Client: The target is the mitochondrial acyl carrier protein from Dictyostelia.

Target sequence: MIRNTFKLVSNIAVRPAFSSTFVRQPIVASSMMVRNYGSISEKEITDRVIGVVSQYDKVSGKTVTPTTTFKELGLDSLDSADILVAVEEEFGIEIPDEEADKITSCAETISYLRKTPTAK

Starting nanobody sequence: QVQLQESGGGLVQPGGSLRLSCAASGFTVSDYAMSWVRQAPGEGREWVSYIRPSGGTTYYADSVKGRFTIARDNVKNTLYLLMDSLKSDDTAVYYCARHSDRRGRRSFRENIAVWGQGTQVTVSS

Structure prediction before any mutation:
């Protein structure tokens, strides 16, 4: 029994697995997919990551692509940390220390977010 | 009345060590991202180290990585910079800084809410 402001009880997720039963409609069949945590497409993740990186002061005037490395943008490790904090705020997540240390590019940022079910 | 008060600077020989302290009042140090920033004579400000509020992940400029350690003591409400293997290039005024509780799309360098007064570190002969 959870009485605090966080009333998201894991038992709510144990209610019958509705996600295993899909109702298909020919007109808008893709809208029948039910996803947890307000899922976002890979394209949307990519566009938002590029947006966050492109708005960074030291990146102004430089081209940012989905594969651009932070080193190519002239960023040091503190700049990379700053960008990752901005990514955390953009997507409403927290990146663990071990994962943050491995992220050195837009591609790695996007890859991490694709694997993160709580990314919003 | 949010305040940051640095201390622990001084004169030290190359290869020496110092511990800088930043006493915080008016807020809880673990609730905010915090930084150490330094300014050498005639130069702009250089970010040295950054610590996140949640998890406490720490980051360092390449120039100090492996030599400096940022830490906080939540009981004393104090941020530290442990400085080892000091070089003449480390001579600067060192500032403690508190970031805003949310940065949005701004860089953390633009997202400073509070600065300390600074403490002088001099690494000489």
């Amino acid at each position: 029994m959870i009485r605090n402001t966080f009333k998201l009880v894991s038992n709510i997720a144990v209610r019958p697995a509705f996600s295993s039963t899909f109702v298909r409609q020919p007109i808008v069949a893709s809208s029948m997919m039910v996803r947890n945590y307000g899922s976002i497409s890979e394209k949307e993740i990519t566009d938002r990551v590029i947006g966050v990186v492109s708005q960074y002061d030291k990146v102004s005037g430089k081209t940012v692509t989905p594969t651009t490395t932070f080193k190519e943008l002239g960023l040091d490790s503190l700049d990379s940390a700053d960008i990752l904090v901005a990514v955390e705020e953009e997507f409403g997540i927290e990146i663990p220390d071990e994962e943050a240390d491995k992220i050195t590019s837009c591609a790695e940022t996007i890859s991490y977010l694709r694997k993160t079910p709580t990314a919003k | 009345q949010v305040q940051l008060q640095e201390s622990g600077g001084g004169l030290v020989q190359p290869g020496g060590s110092l511990r800088l302290s930043c006493a915080a009042s008016g807020f809880t140090v673990s609730d905010y991202a915090m930084s150490w920033v330094r300014q050498a004579p005639g130069e702009g400000r250089e970010w040295v180290s950054y610590i996140r509020p949640s998890g406490g992940t720490t980051y360092y400029a390449d120039s100090v990585k492996g030599r400096f350690t940022i830490a906080r003591d939540n009981v004393k409400n104090t941020l530290y910079l442990l400085m080892d293997s000091l070089k003449s290039d480390d001579t600067a005024v060192y500032y403690c800084a508190r970031h805003s509780d949310r940065r949005g799309r701004r860089s953390f360098r633009e997202n400073i809410a509070v600065w300390g007064q600074g403490t002088q570190v001099t690494v000489s002969s």

All structures and binding effects discussed here are computed predictions rather than measurements.

Is the nanobody double mutation Ser54Lys/Phe108Asn good or bad for binding?

Consultant: Bad, by prediction. The binder's Phe108, in CDR3, rests against target Leu78, Ala81 and Asp82, and its backbone hydrogen bonds to Asp82. Ser54, in CDR2, has no steady contact. With both changed, no reliable bound pose emerges. Losing the ring is the likelier cause, though this design cannot separate the mutations.

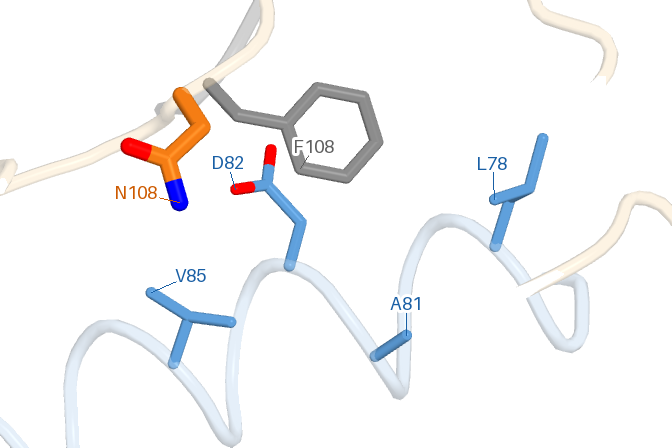
Phe108Asn beside target Leu78, Ala81, Asp82 and Val85, with the old side chain gray, the new one orange and the target residues blue. The close-ups each come from a single predicted structure, whose polar contacts are dashed; the text counts only contacts that most of the models share.

Client: Give a verdict on Phe108Ala alone: tighter, looser or the same?

Consultant: Predicted looser than the parent sequence, and the binder's placement becomes uncertain. Alanine still has the backbone to bond with target Asp82, but its methyl group cannot cover Leu78 and Ala81 as a ring does, which suggests that side-chain bulk matters here.

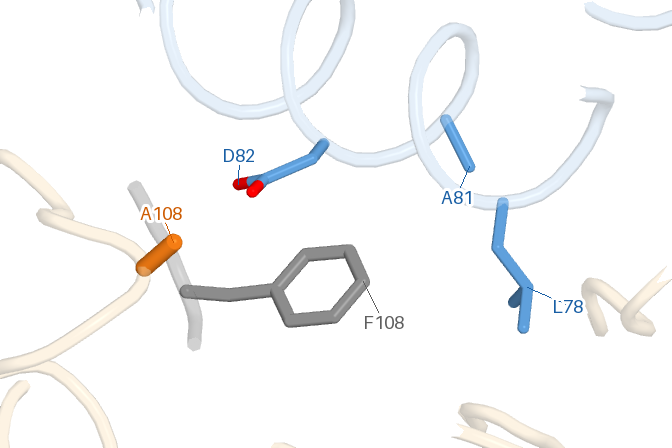
Phe108Ala overlaid on the parent pose, with target Leu78, Ala81 and Asp82.

Client: Does Arg52Gly strengthen or weaken the complex?

Consultant: It is expected to weaken it. Arg52, in CDR2, forms salt bridges with target Glu88 and Asp97 and hydrogen bonds to the backbone of Ile95. Glycine has neither the charge nor the reach for that acidic patch, which probably explains why no convincing complex is found.

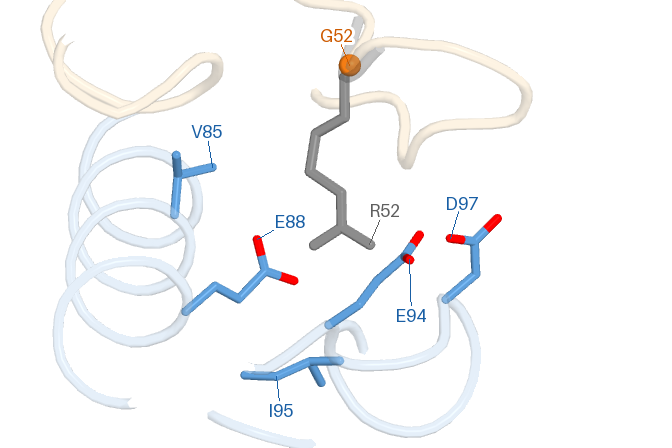
Arg52Gly overlaid on the parent pose, with target Glu88, Ile95 and Asp97.

Client: Does Tyr50Asn/Arg103Ala do anything to binding at all?

Consultant: Yes, it weakens predicted binding. Tyr50, in CDR2, leans on target Val85. Arg103, in CDR3, lies along target Asp82, Val85 and Glu89, making a salt bridge to Asp82. The shorter replacements yield no dependable pose, and either or both could be responsible.

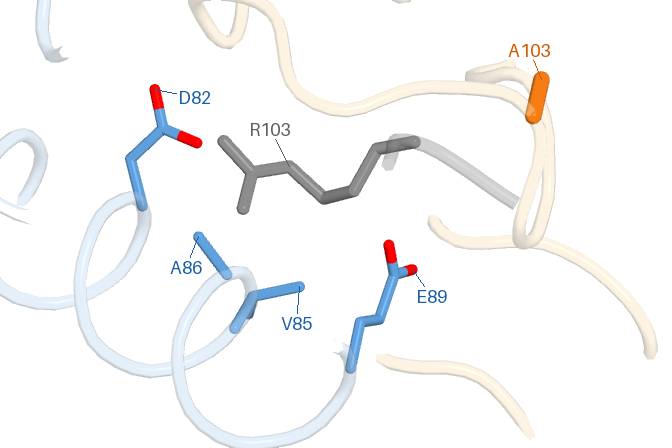
Arg103Ala overlaid on the parent pose, with target Asp82, Val85, Ala86 and Glu89.

Client: If I drop Tyr50Leu from the panel, do I miss a better binder?

Consultant: No, computed binding declines. Leucine is a reasonable hydrophobic partner for target Val85, yet the binder no longer docks with any certainty. The flat shape or longer reach of tyrosine may matter more than greasiness alone.

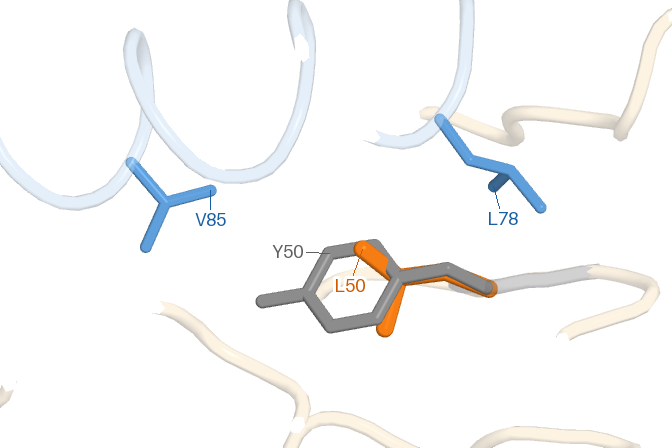
Tyr50Leu overlaid on the parent pose, with target Leu78 and Val85.

Client: Good or bad for binding: Tyr59Ile?

Consultant: Bad, as modelled. Tyr59, in CDR2, sits against target Ala81, and with isoleucine the pose is unresolved. Alanine's small side chain leaves room for a ring to lie close to the target helix, and a branched side chain may fit that surface poorly.

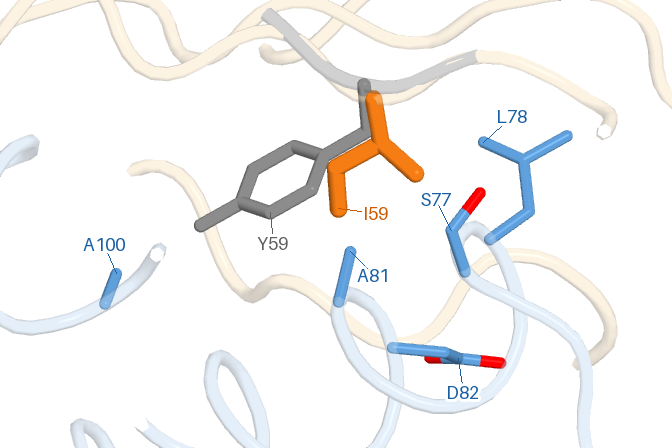
Tyr59Ile overlaid on the parent pose, with target Ser77, Leu78 and Ala81.

Client: Your verdict on Phe108Arg: tighter, looser or the same?

Consultant: Looser, in the prediction, with no trustworthy pose. Arginine could in principle pair with target Asp82, but it also brings a charge to where phenylalanine covers Leu78 and Ala81. Even on this acidic helix, that spot seems to prefer a nonpolar ring.

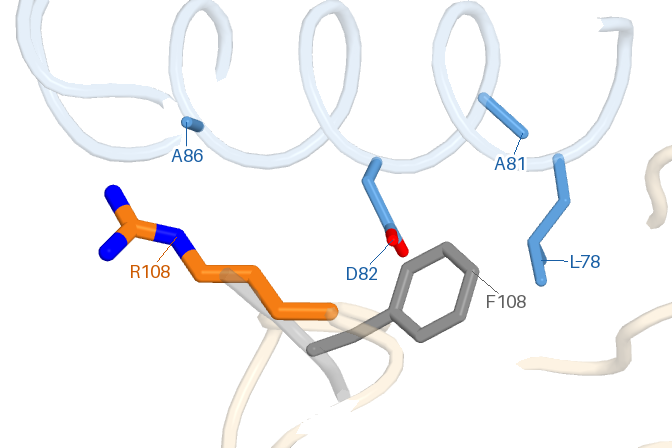
Phe108Arg beside target Leu78, Ala81, Asp82 and Ala86.

Client: Does Ser54Lys/Arg106Asn strengthen or weaken the complex?

Consultant: It strengthens the predicted complex and becomes the parent sequence. Lys54, like the serine before it, has no steady contact. In CDR3, Arg106 only grazes target Asp82, and Asn106 grazes Asp82 and Ala86. Elsewhere, the backbone of binder Gly56 gains a hydrogen bond to target Asp97. Extra positive charge on CDR2 may suit that acidic region, but neither mutation can be credited alone.

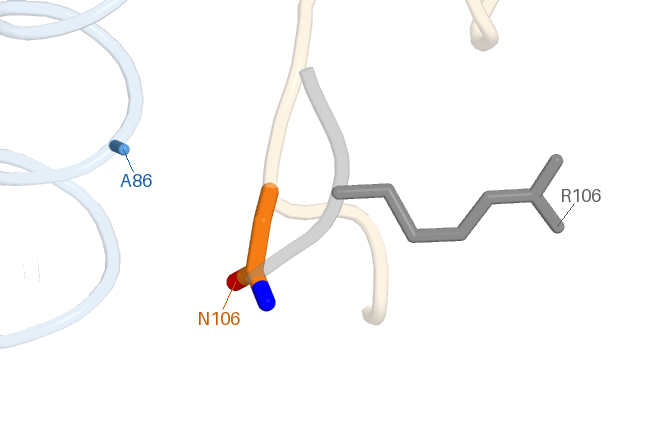
Arg106Asn beside target Ala86.

Client: Does Ile112Val do anything to binding at all?

Consultant: Yes, it improves computed binding and is carried forward. Neither side chain at this CDR3 position steadily touches the target. However, binder Thr57 gains a hydrogen bond to target Asp101, binder Gly104 regains a backbone bond to target Glu89, and binder Glu110 no longer sits near the like charge of target Asp57. The smaller residue may let the loop settle differently, an indirect effect.

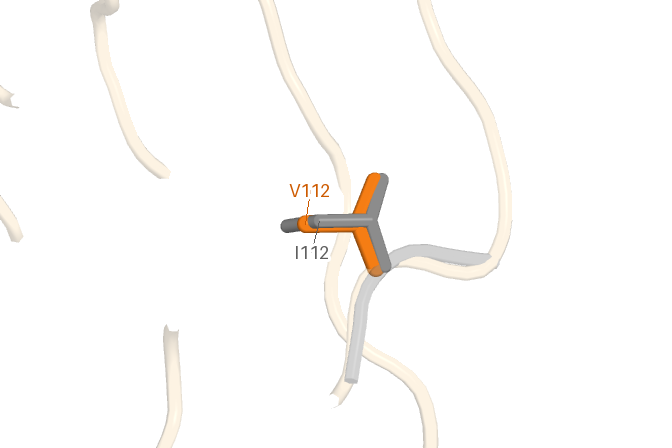
Ile112Val with the old binder overlaid on the new pose and no target residue close enough to draw.

Client: Would leaving out Arg105Ser/Arg109Ile mean missing a better binder?

Consultant: No, predicted binding falls sharply. In the parent's CDR3, Arg105 only brushes target Val85 and Glu89, whereas Arg109 hydrogen bonds to target Tyr56 and forms a salt bridge with Asp82. Without both arginines, the binder finds no reliable seat. The contacts point to Arg109 as the greater loss, though both changes remove positive charge.

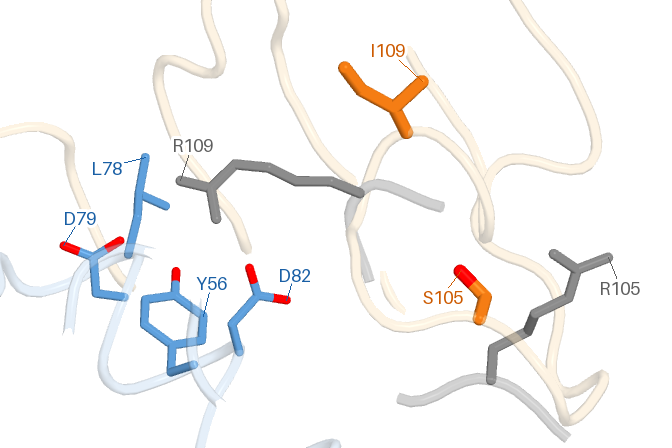
Arg105Ser/Arg109Ile overlaid on the parent pose, with target Tyr56, Leu78, Asp79 and Asp82.

Client: Is Thr57Asp/Phe108Leu good or bad for binding?

Consultant: Very bad, by prediction, and the pose is uncertain. Thr57, in CDR2, hydrogen bonds to target Asp101 and the backbone of Asp97, so an aspartate there would face like charges. Leucine at binder position 108 stays hydrophobic but offers no flat ring to target Leu78 and Ala81. Either change could do the damage.

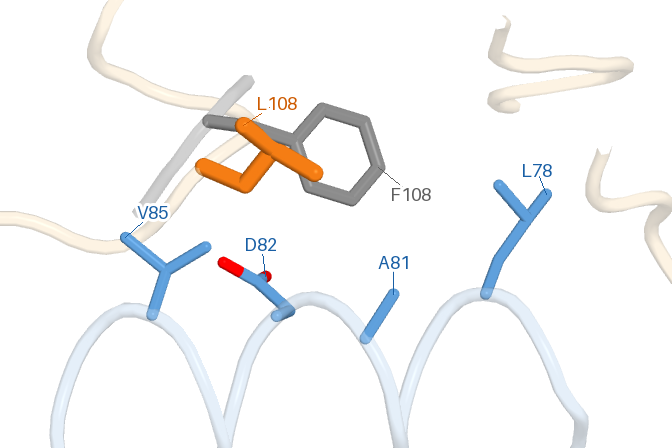
Phe108Leu beside target Leu78, Ala81, Asp82 and Val85.

Client: Tighter, looser or the same with Asn106Arg/Ser107Ala?

Consultant: Much looser, as computed. Ser107, in CDR3, hydrogen bonds to target Asp82, while alanine can only rest against it. Binder Asn106 lightly touches target Asp82, Val85, Ala86 and Glu89, and the arginine here merely skims Val85. The bonds from binder Thr57 to target Asp101 and binder Gly104 to target Glu89 also disappear. The missing hydroxyl is a plausible cause, though this design alone cannot establish that.

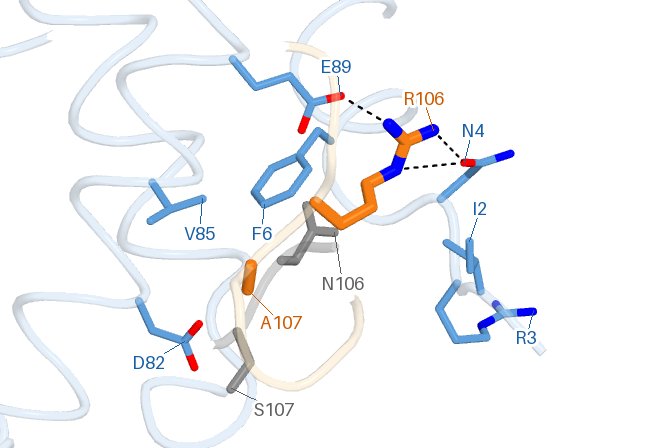
Asn106Arg/Ser107Ala with target residues including Asp82, Val85 and Glu89.

Client: Does Tyr59Met/Arg102Phe strengthen or weaken the complex?

Consultant: It is predicted to weaken it greatly. In this parent sequence, Tyr59 spreads across target Ser77, Leu78 and Ala81, while Arg102, in CDR3, has no steady partner. The mutant cannot be placed with confidence. Losing the ring is the more direct explanation, but losing a positive charge may contribute.

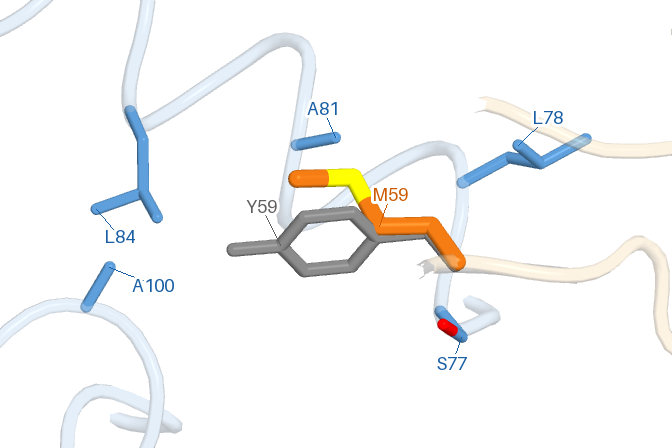
Tyr59Met overlaid on the parent pose, with target Ser77, Leu78 and Ala81.

Client: Does Arg109Met on its own affect binding at all?

Consultant: Yes, modelled binding is far weaker, with no well-defined pose. Methionine keeps much of arginine's length but cannot replace its salt bridge to target Asp82 and is a poor hydrogen-bond partner for Tyr56. The charged tip appears to be what this position needs.

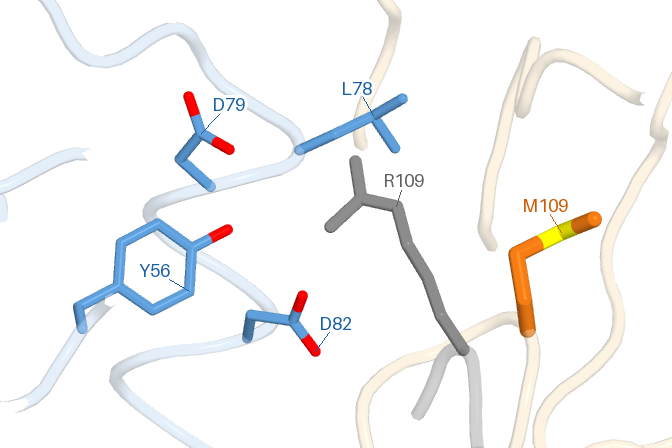
Arg109Met overlaid on the parent pose, with target Tyr56, Leu78, Asp79 and Asp82.

Client: If I drop Arg109Lys, am I missing a better binder?

Consultant: No, expected binding declines steeply even with the charge kept. Lysine loses the hydrogen bond to target Tyr56, forms its salt bridge with Asp79 while only resting on Asp82, and comes near the like charge of target Lys58. The binder shifts, gaining some contacts but losing the bonds from its Gly56 and Thr57 to target Asp97 and Asp101. Arginine's broad guanidinium group probably sets a geometry that lysine cannot copy.

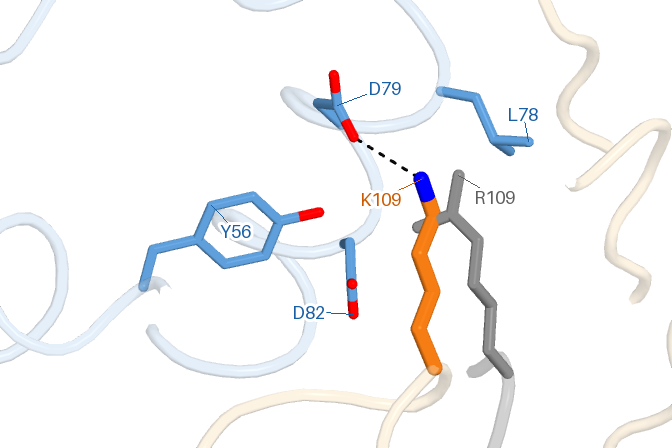
Arg109Lys beside target Tyr56, Leu78, Asp79 and Asp82.

Client: Good or bad for binding: Asn106Arg alone?

Consultant: Good, by prediction, and it becomes the parent sequence. Where asparagine makes only glancing contacts, arginine now lies against target Ala86, Glu89 and Glu90, with a salt bridge to Glu90. This design differs from Asn106Arg/Ser107Ala only in keeping Ser107, so that pair's decline traces to the alanine. Arg106 is also the starting residue, and it hardly reaches the target in that design, so its value seems to depend on the surrounding sequence.

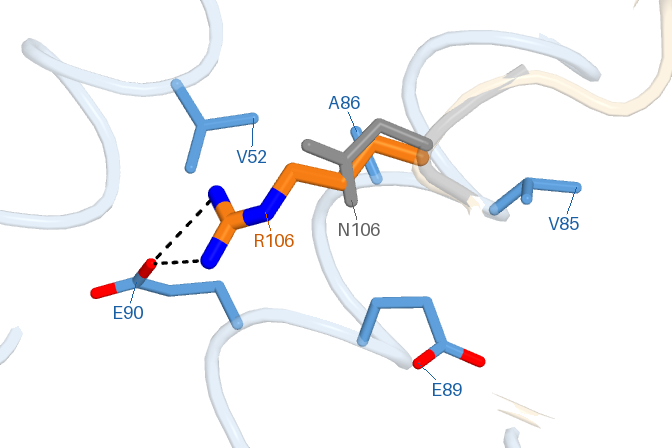
Asn106Arg beside target Val85, Ala86, Glu89 and Glu90.

Client: Give a verdict on Ser100Lys/Arg102Ala: tighter, looser or the same?

Consultant: Predicted looser, so the parent sequence stays. Neither CDR3 position has a steady target contact before or after, and the contacts do not explain the decline.

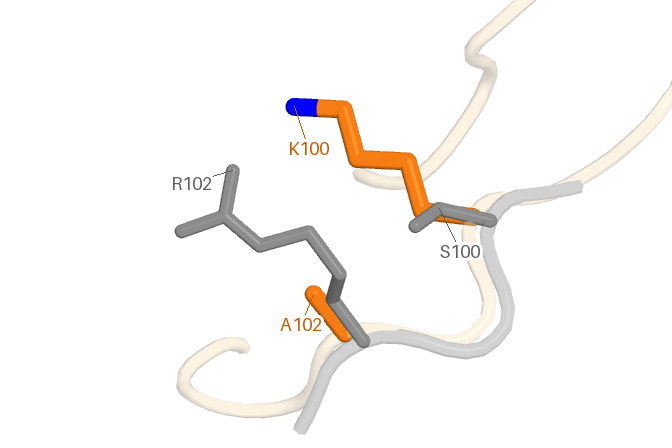
Ser100Lys/Arg102Ala, with no target residue close enough to draw.

Client: Does Tyr59Met by itself strengthen or weaken the complex?

Consultant: It greatly weakens the modelled complex. Methionine keeps the contact with target Ala81 but gives up Ser77 and Leu78. The backbone bonds from binder Gly56 to target Asp97 and binder Tyr60 to target Ser77 go too, as does binder Tyr50's contact with Ala81. Together with the isoleucine result, this suggests that the tyrosine both covers the helix and helps seat its neighbours.

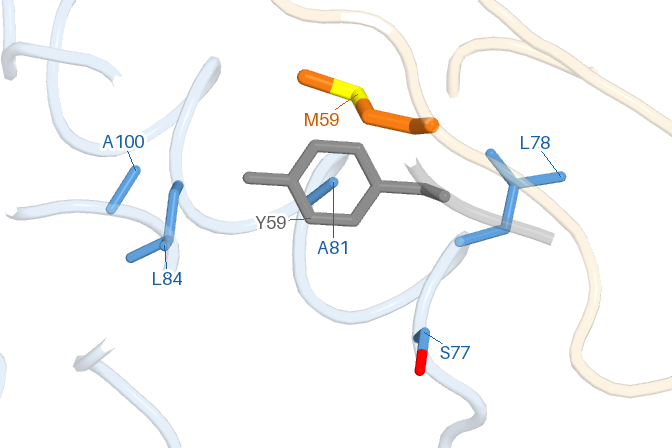
Tyr59Met beside target Ser77, Leu78, Ala81, Leu84 and Ala100.

Client: Which design comes out best overall?

Consultant: The one carrying Ser54Lys/Ile112Val, with position 106 back at arginine. It is predicted to bind far better than the starting nanobody, and its interface is confidently modelled.

Its sequence is: QVQLQESGGGLVQPGGSLRLSCAASGFTVSDYAMSWVRQAPGEGREWVSYIRPKGGTTYYADSVKGRFTIARDNVKNTLYLLMDSLKSDDTAVYYCARHSDRRGRRSFRENVAVWGQGTQVTVSS

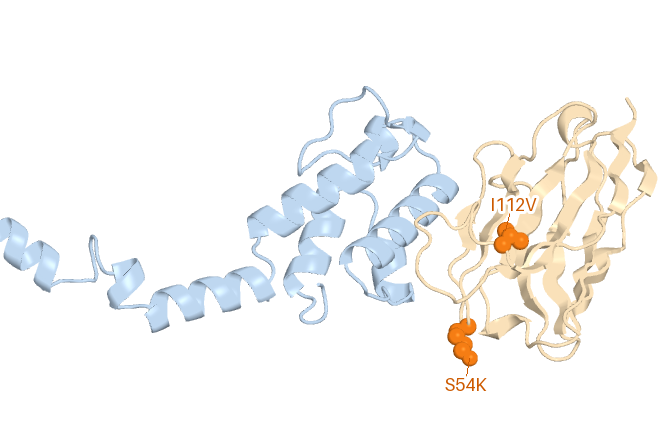
The whole final complex, with the target pale blue, the binder pale orange and the side chains that differ from the start as orange spheres.

Client: So what does this target want from a binder?

Consultant: The predictions favor aromatic rings over the target's Leu78 and Ala81, surrounded by arginines and hydrogen-bond donors for its acidic residues. The rings are binder Tyr50, Tyr59 and Phe108. Binder Arg52 pairs with target Glu88 and Asp97, binder Arg106 with target Glu90, and binder Arg109 with target Asp79, Asp82 and Tyr56. The binder's Ser107 supplies a hydroxyl for target Asp82. Away from direct contact, Val112 is favored in the binder, and Lys54 belongs to the best design without being tested alone.

The predictions argue against replacing those rings, even with hydrophobic leucine at binder position 50 or isoleucine or methionine at 59. They also disfavor removing the Arg52 side chain or the Ser107 hydroxyl, and treating lysine as a stand-in for Arg109.